User: The target is a DUF3889 domain-containing protein from Bacillaceae.

Target sequence: MKKWWISLFASLVIIYGWNLEKVSFSSYSAQAAKTPDFTAAAKKEAVKVYPLSQVIMAKQIFEQTKKDQSLKQYHLTLAEGQRTIQVIVVIHYKTGTKKVHSVQVHEMK

Starting nanobody, numbered sequentially along the chain: DVQLQASGGGSVQAGGSLRLSCVASQNIQRFFFMGWYRQVPGSQRERVALILGGIKDYAGSVEGRFTISRDNAKNSIYLQMNNLKPEDSAVYYCRAYRNGDYWGQGTQVTVSS

The structures and binding outcomes here are all computed, and none comes from a measurement.

The first trial is F32L. What happens?

Expert: The binder's Phe32, in CDR1, rests against the target's His75, Gln86 and Met108. Leucine is predicted to weaken binding greatly, and the complex can no longer be modelled reliably. Leucine is still hydrophobic, so this patch probably needs the breadth of a flat aromatic ring.

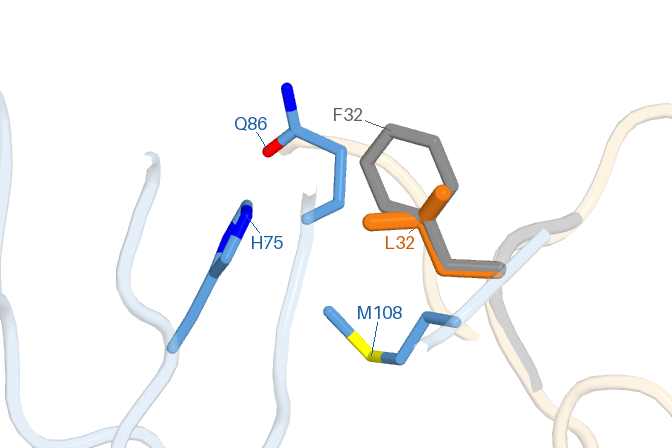
F32L overlaid on the baseline pose, with the old side chain in gray, the new one in orange, and target residues His75, Gln86 and Met108 in blue. The close-ups each come from a single predicted structure, whose polar contacts are dashed; some don't hold up in repeat predictions, and the text doesn't count them.

User: What about F33L+D57T+R95K?

Expert: Phe33 in CDR1 contacts the target's Ile61, Ile88 and Met108, and Asp57 in CDR2 grazes its Gln104 and His106. Arg95 in CDR3 hydrogen-bonds to target Gln73 and the Ile61 backbone. The variant ranks far worse, with no dependable placement. Leucine may cover less hydrophobic surface, and lysine may not bridge two partners as arginine does, but the three effects cannot be separated.

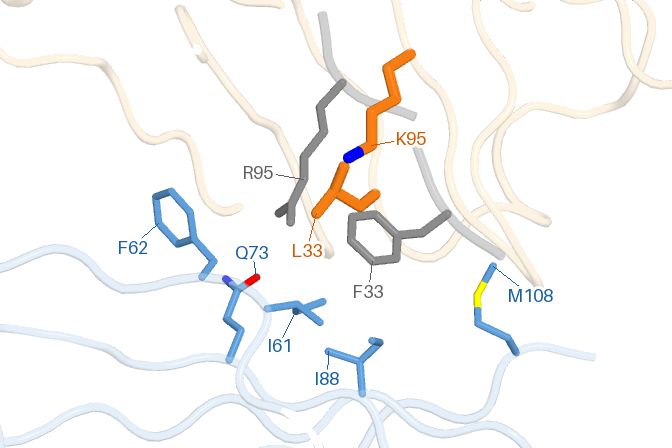
F33L and R95K with target residues Ile61, Phe62, Gln73, Ile88 and Met108.

User: And D57L on its own?

Expert: Asp57 makes only glancing contact with the target's Gln104 and His106. Replacing it is predicted to impair binding severely, leaving the binder's position uncertain. Such light contacts do not explain so large a loss, though aspartate might help maintain the local shape of CDR2.

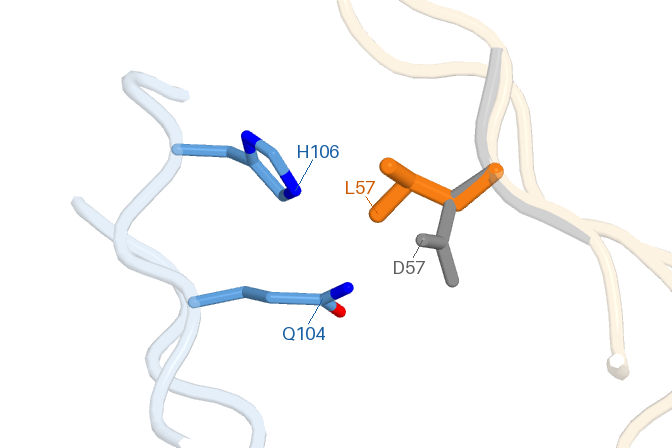
D57L overlaid on the baseline pose, beside target Gln104 and His106.

User: How does R30S+G100E fare?

Expert: Neither Arg30 in CDR1 nor Gly100 in CDR3 touches the target consistently. The pair ranks worse than the baseline, which is still the starting design. The new residues make no lasting contact either, so the cause may be indirect, such as altered charge or the loss of glycine's backbone freedom.

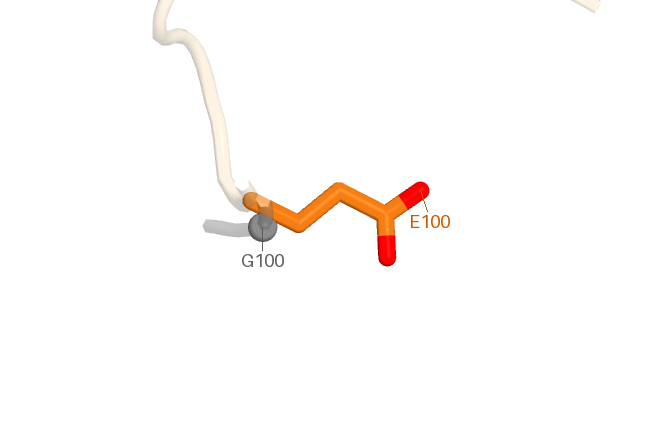
G100E, with no target residue near enough to draw.

User: What does F33R+L50I do?

Expert: Phe33 lies among the target's Ile61, Ile88 and Met108, while Leu50 in CDR2 brushes its Gln73 and Ile88. This variant is predicted to bind much more weakly, and no convincing complex emerges. Placing a charged arginine among nonpolar side chains is a likely cost, although the branching of isoleucine could also matter.

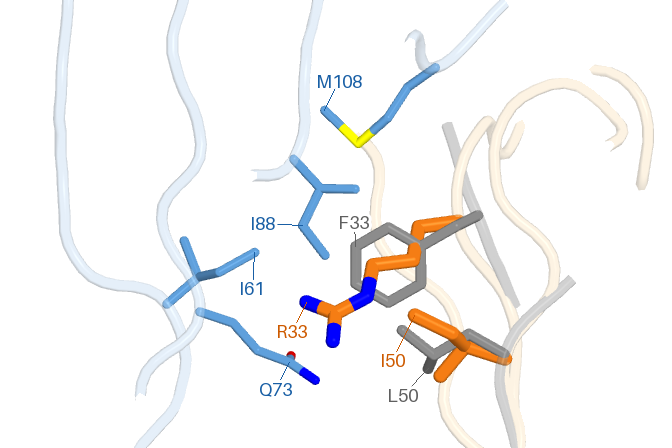
F33R+L50I overlaid on the baseline pose, with target Ile61, Gln73, Ile88 and Met108.

User: How about F32L+L52K?

Expert: Phe32 meets the target's His75, Gln86 and Met108, and Leu52 in CDR2 leans on its His106 and Met108. The combination is predicted to be strongly deleterious, with no reliable binding arrangement. F32L already does comparable damage alone, so this says little about lysine at position 52.

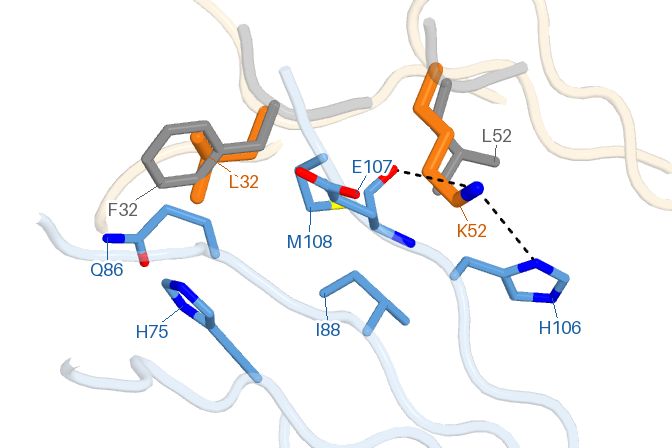
F32L+L52K with target His75, Gln86, Ile88, His106, Glu107 and Met108.

User: What comes of Y97E+D101T?

Expert: Both sit in CDR3. Tyr97 lies against the target's Ile61 and His75 and hydrogen-bonds to that histidine, while Asp101 just reaches the same isoleucine. The variant ranks far worse and cannot be placed with confidence. Glutamate probably cannot replace a ring that supplies both nonpolar surface and a well-placed hydroxyl, though D101T may contribute.

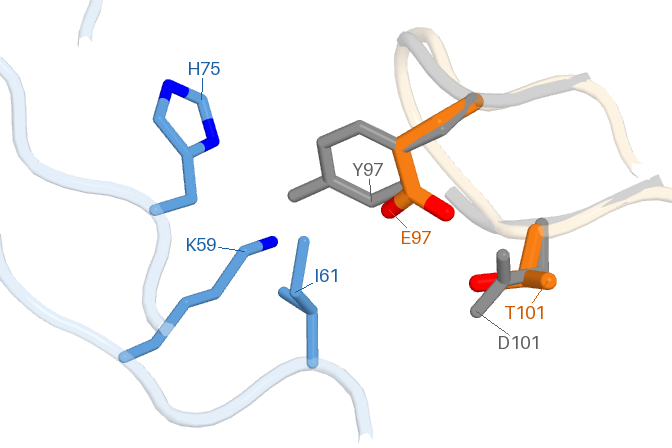
Y97E+D101T overlaid on the baseline pose, with target Lys59, Ile61 and His75.

User: And D101P?

Expert: Asp101 has only that faint contact with target Ile61. Proline is predicted to weaken binding sharply, and the modelled complex becomes unreliable. Because proline restricts the backbone and lacks an amide hydrogen, it may distort CDR3, which also carries the binder's Arg95 and Tyr97.

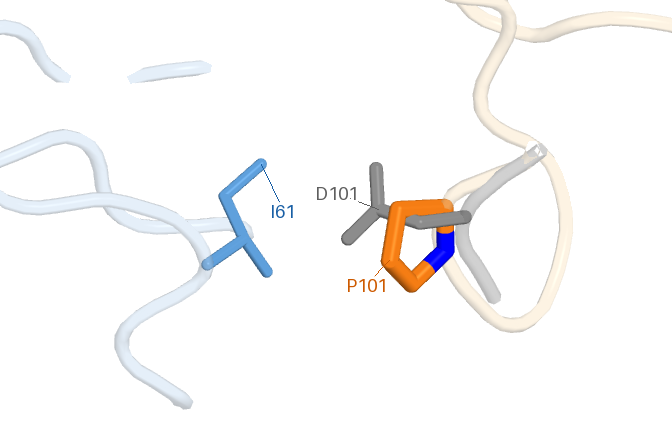
D101P overlaid on the baseline pose, beside target Ile61.

User: What happens with N99Y?

Expert: Asn99 in CDR3 hydrogen-bonds through its backbone to the target's Lys59. Tyrosine is predicted to improve binding, so N99Y becomes the baseline. Tyr99 settles against target His75 and hydrogen-bonds to Gln86. These gains from its ring and longer reach seem to outweigh losing the Lys59 bond and a contact between binder Glu46 and target Gln64.

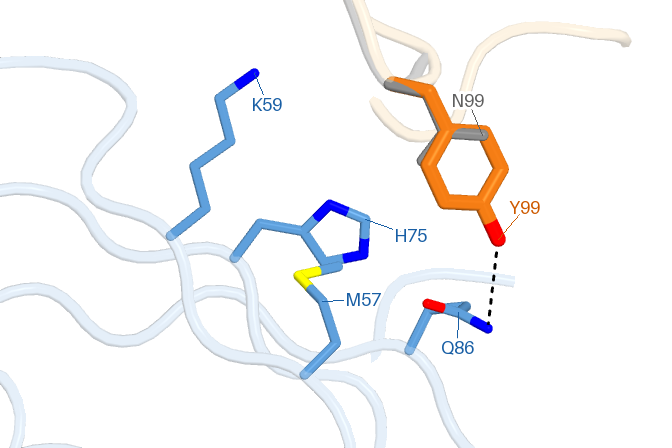
N99Y with target Met57, Lys59, His75 and Gln86.

User: What does L52Y+G100D do on that baseline?

Expert: Here Leu52 touches the target's Met108, and Gly100 has no regular partner. The pair is predicted to impair binding heavily, leaving no trustworthy pose. Tyrosine may fit poorly among these particular neighbours, or aspartate may strain CDR3 where glycine was. The trial cannot distinguish the two.

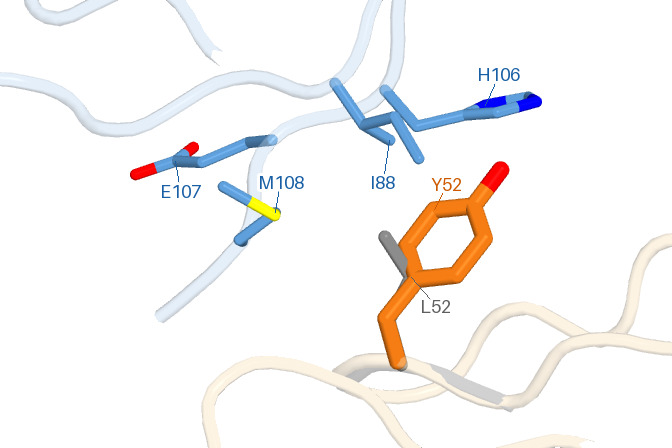
L52Y overlaid on the baseline pose, with target Ile88, His106, Glu107 and Met108.

User: How does L50M+Y97D compare?

Expert: Leu50 skims the target's Gln73 and Ile88, while Tyr97 covers its Ile61 and His75 and hydrogen-bonds to the latter. The result ranks far worse, and its placement is uncertain. Losing the ring is again a plausible cause, although both acidic replacements of Tyr97 come with a second change.

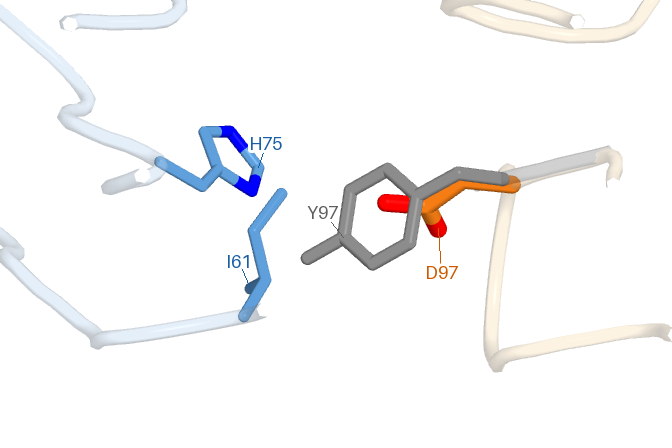
Y97D overlaid on the baseline pose, with target Ile61 and His75.

User: What about F32I+D101N?

Expert: Phe32 spans the target's His75, Gln86 and Met108, and Asp101 lightly meets its Ile61. These changes are predicted to be highly deleterious, and no well-defined complex results. Like leucine, isoleucine may be a poor substitute for the flat ring, but a cost from D101N cannot be excluded.

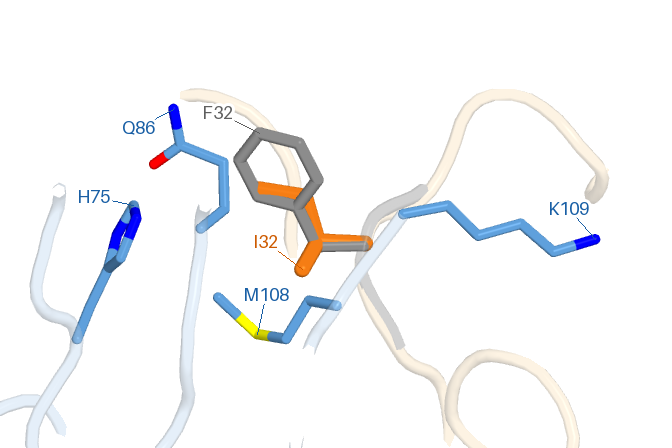
F32I overlaid on the baseline pose, with target His75, Gln86, Met108 and Lys109.

User: And R30S+Y99D?

Expert: Arg30 has no persistent target contact, whereas Tyr99 lies against target His75 and hydrogen-bonds to Gln86. The variant is predicted to bind far more weakly, without a credible pose. Aspartate is probably too short to reproduce the tyrosine's contacts, which may matter on this baseline. R30S could share the blame, since it also appears in an earlier unfavorable pair.

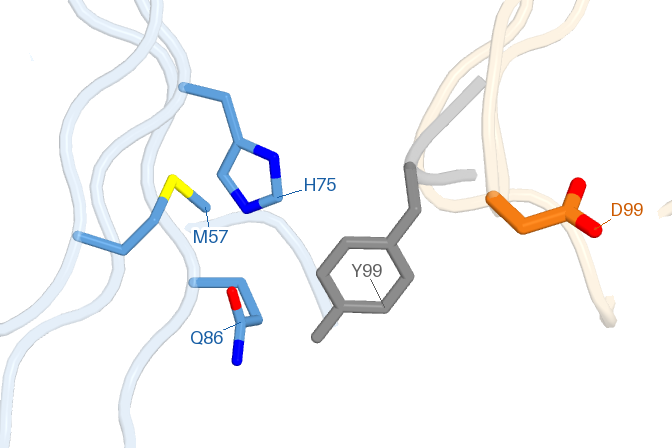
Y99D overlaid on the baseline pose, with target Met57, His75 and Gln86.

User: What comes of L50E+L52Y+Y99N?

Expert: Leu50 grazes the target's Gln73 and Ile88, Leu52 contacts its Met108, and Tyr99 engages its His75 and Gln86. Together the changes are predicted to strengthen binding, and all three enter the baseline.

Glu50 and Tyr52 both hydrogen-bond to target Gln73, and Tyr52 also rests on target Ile88 and His106. The restored Asn99 only brushes target Lys59 and His75. Elsewhere, binder Asp57 gains a hydrogen bond to His106, while binder Phe33 loses its Met108 contact and framework Tyr37 its bond to Gln73.

Polar partners probably suit that glutamine better than leucine does, though no single change can take the credit. L52Y also appears in the unfavorable pair with G100D, so the accompanying changes evidently matter.

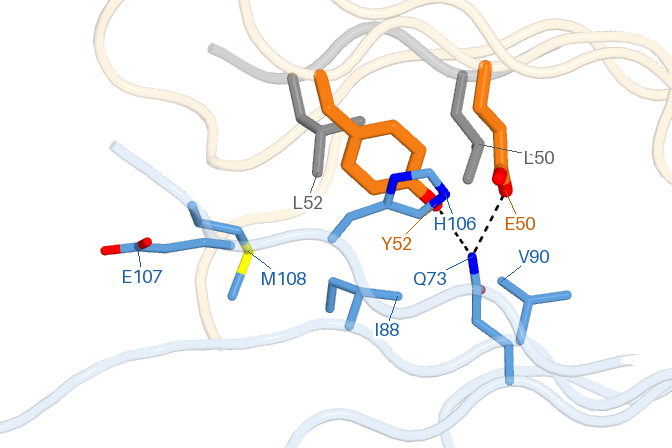
L52Y and L50E with target Gln73, Ile88, Val90, His106, Glu107 and Met108.

User: What does Q29S do?

Expert: Gln29 in CDR1 makes no sustained contact with the target. The change is predicted to be neutral and is not kept. Serine finds no partner either, which probably explains the result. A contact appears between binder Trp103 and target Phe62, without evident benefit.

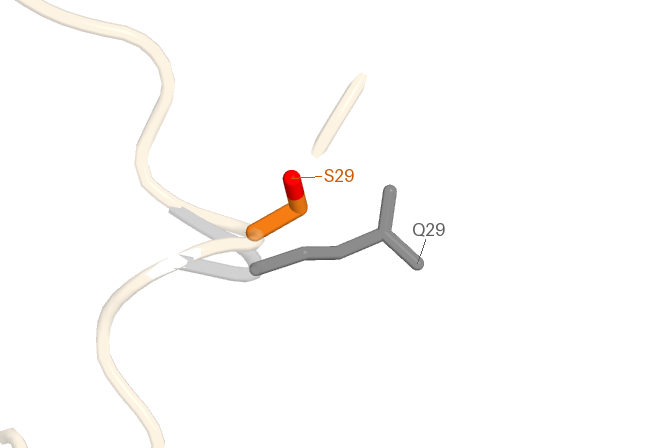
Q29S, with no target residue close enough to show.

User: How about K56L?

Expert: Lys56 in CDR2 has no stable target partner. The variant ranks about the same, so the baseline stays. Leucine also remains out of contact, suggesting that the charge here matters little to the interface.

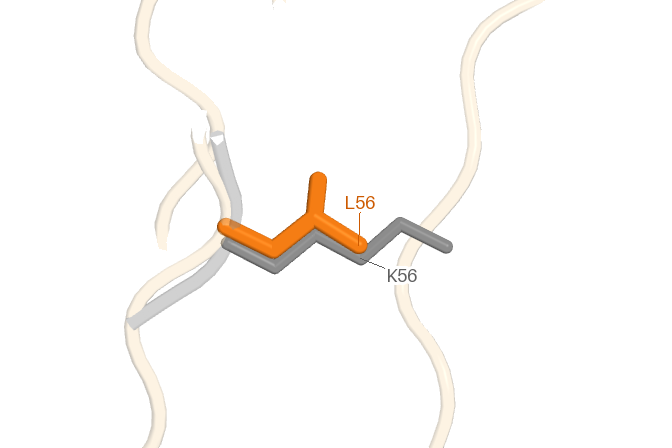
K56L, with no target residue within drawing range.

User: What happens with E50L+Y52L+G100E?

Expert: Glu50 and Tyr52 hydrogen-bond to the target's Gln73, Tyr52 also contacts its Ile88 and His106, and Gly100 has no consistent contact. This variant ranks far worse and is dropped.

Leu50 only skims target Gln73 and Ile88, and Leu52 returns to target His106 and Met108. The binder's Phe33, Tyr37 and Asn99 regain their starting contacts with Met108, Gln73 and Lys59 respectively, while its Asp57 loses the bond to His106. The result is consistent with Glu50 and Tyr52 being valuable, although G100E may add its own penalty.

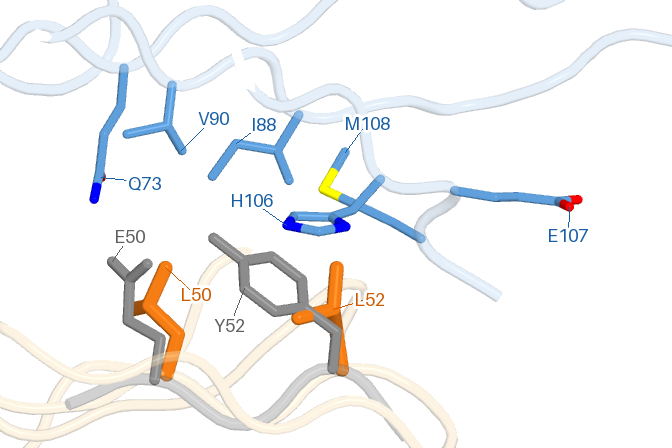
Y52L and E50L with target Gln73, Ile88, Val90, His106, Glu107 and Met108.

User: And R95Y?

Expert: Arg95 hydrogen-bonds to the target's Gln73 and to the backbone of its Ile61. Tyrosine is predicted to impair binding greatly, and the binder has no clear placement. Arginine's long, flexible side chain ends in several hydrogen-bond donors, and a rigid ring with one hydroxyl probably cannot bridge the same two sites.

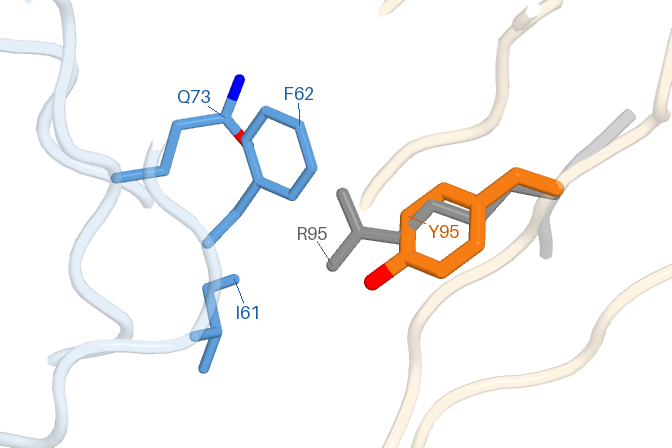
R95Y with target Ile61, Phe62 and Gln73.

User: How does E50D+N99D fare?

Expert: Glu50 hydrogen-bonds to target Gln73, and Asn99 lightly touches target Lys59 and His75. The pair is predicted to be beneficial and becomes the baseline.

Asp50 keeps the Gln73 bond, and Asp99 keeps the same faint contacts. Binder Phe33 recovers target Met108, binder Tyr37 bonds to Gln73 again, and binder Ile55 now leans on target His106. Meanwhile, the binder's Tyr52 and Asp57 lose their hydrogen bonds to Gln73 and His106 respectively.

The shorter acid may let its neighbours settle more favorably. Asp99 may also complement the positive charge of Lys59, although no salt bridge is seen. Unlike in R30S+Y99D, it displaces no tyrosine here and Arg30 is retained. Neither change is tested alone.

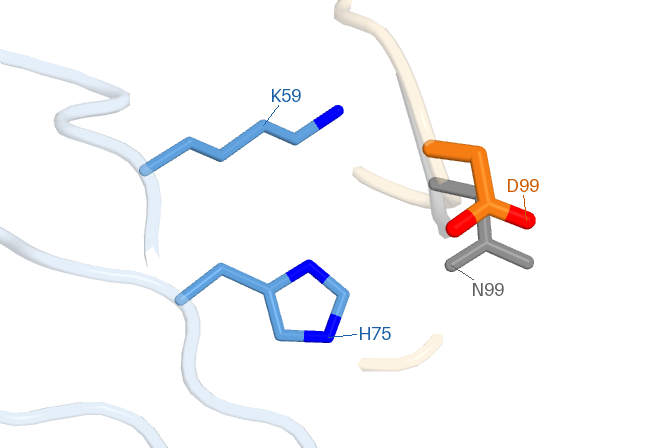
N99D with target Lys59 and His75.

User: Which design ranks best overall?

Expert: The best is this last baseline, which differs from the start by L50D+L52Y+N99D. It ranks far better than the starting nanobody, and its interface is predicted with confidence.

Final sequence: DVQLQASGGGSVQAGGSLRLSCVASQNIQRFFFMGWYRQVPGSQRERVADIYGGIKDYAGSVEGRFTISRDNAKNSIYLQMNNLKPEDSAVYYCRAYRDGDYWGQGTQVTVSS

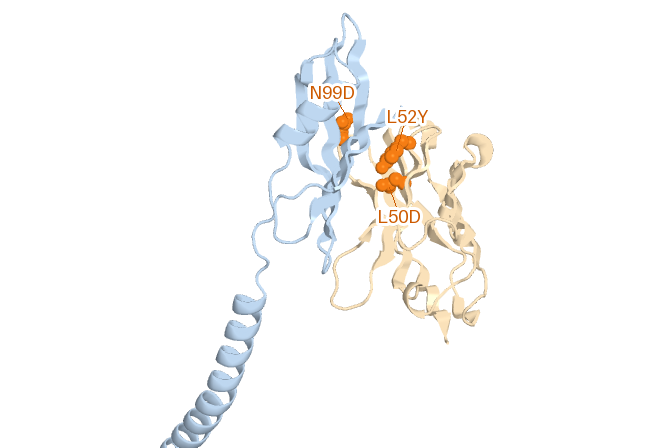
The whole final complex, with the target in pale blue, the binder in pale orange, and the side chains that differ from the start as orange spheres.

User: What does this target want from a binder?

Expert: The predictions favor aromatic side chains spread across the target's strands. Binder Phe32 covers His75, Gln86, Met108 and Lys109, binder Phe33 covers Ile61, Ile88 and Met108, and binder Tyr97 engages Ile61 and His75. The case for a ring is clearest at position 32, where a single change tests it.

They also favor polar partners around target Gln73. These are arginine at binder position 95, which also reaches the target's Ile61 backbone, and an acid at 50, paired with a tyrosine at 52 that lies over target Ile88 and His106. The best combination has aspartate at both 50 and 99, although position 99 depends on context, and tyrosine is predicted to help there in the starting design.

The binder's framework contributes too, through Tyr37 at target Phe62 and Gln73, Gln44 at Gln64 and Thr65, Arg47 at Gln64 and Leu71, and a salt bridge from Glu46 to Lys66. No trial tests those positions.

The predictions argue against leucine at binder positions 32 or 57, tyrosine at 95 and proline at 101. With less certainty, because the changes come in combinations, they disfavor replacing Phe33 or putting an acid at 97 or 100. Positions 29 and 56 tolerate the changes tried, but lightly contacting residues such as Asp57 and Asp101 look best left in place.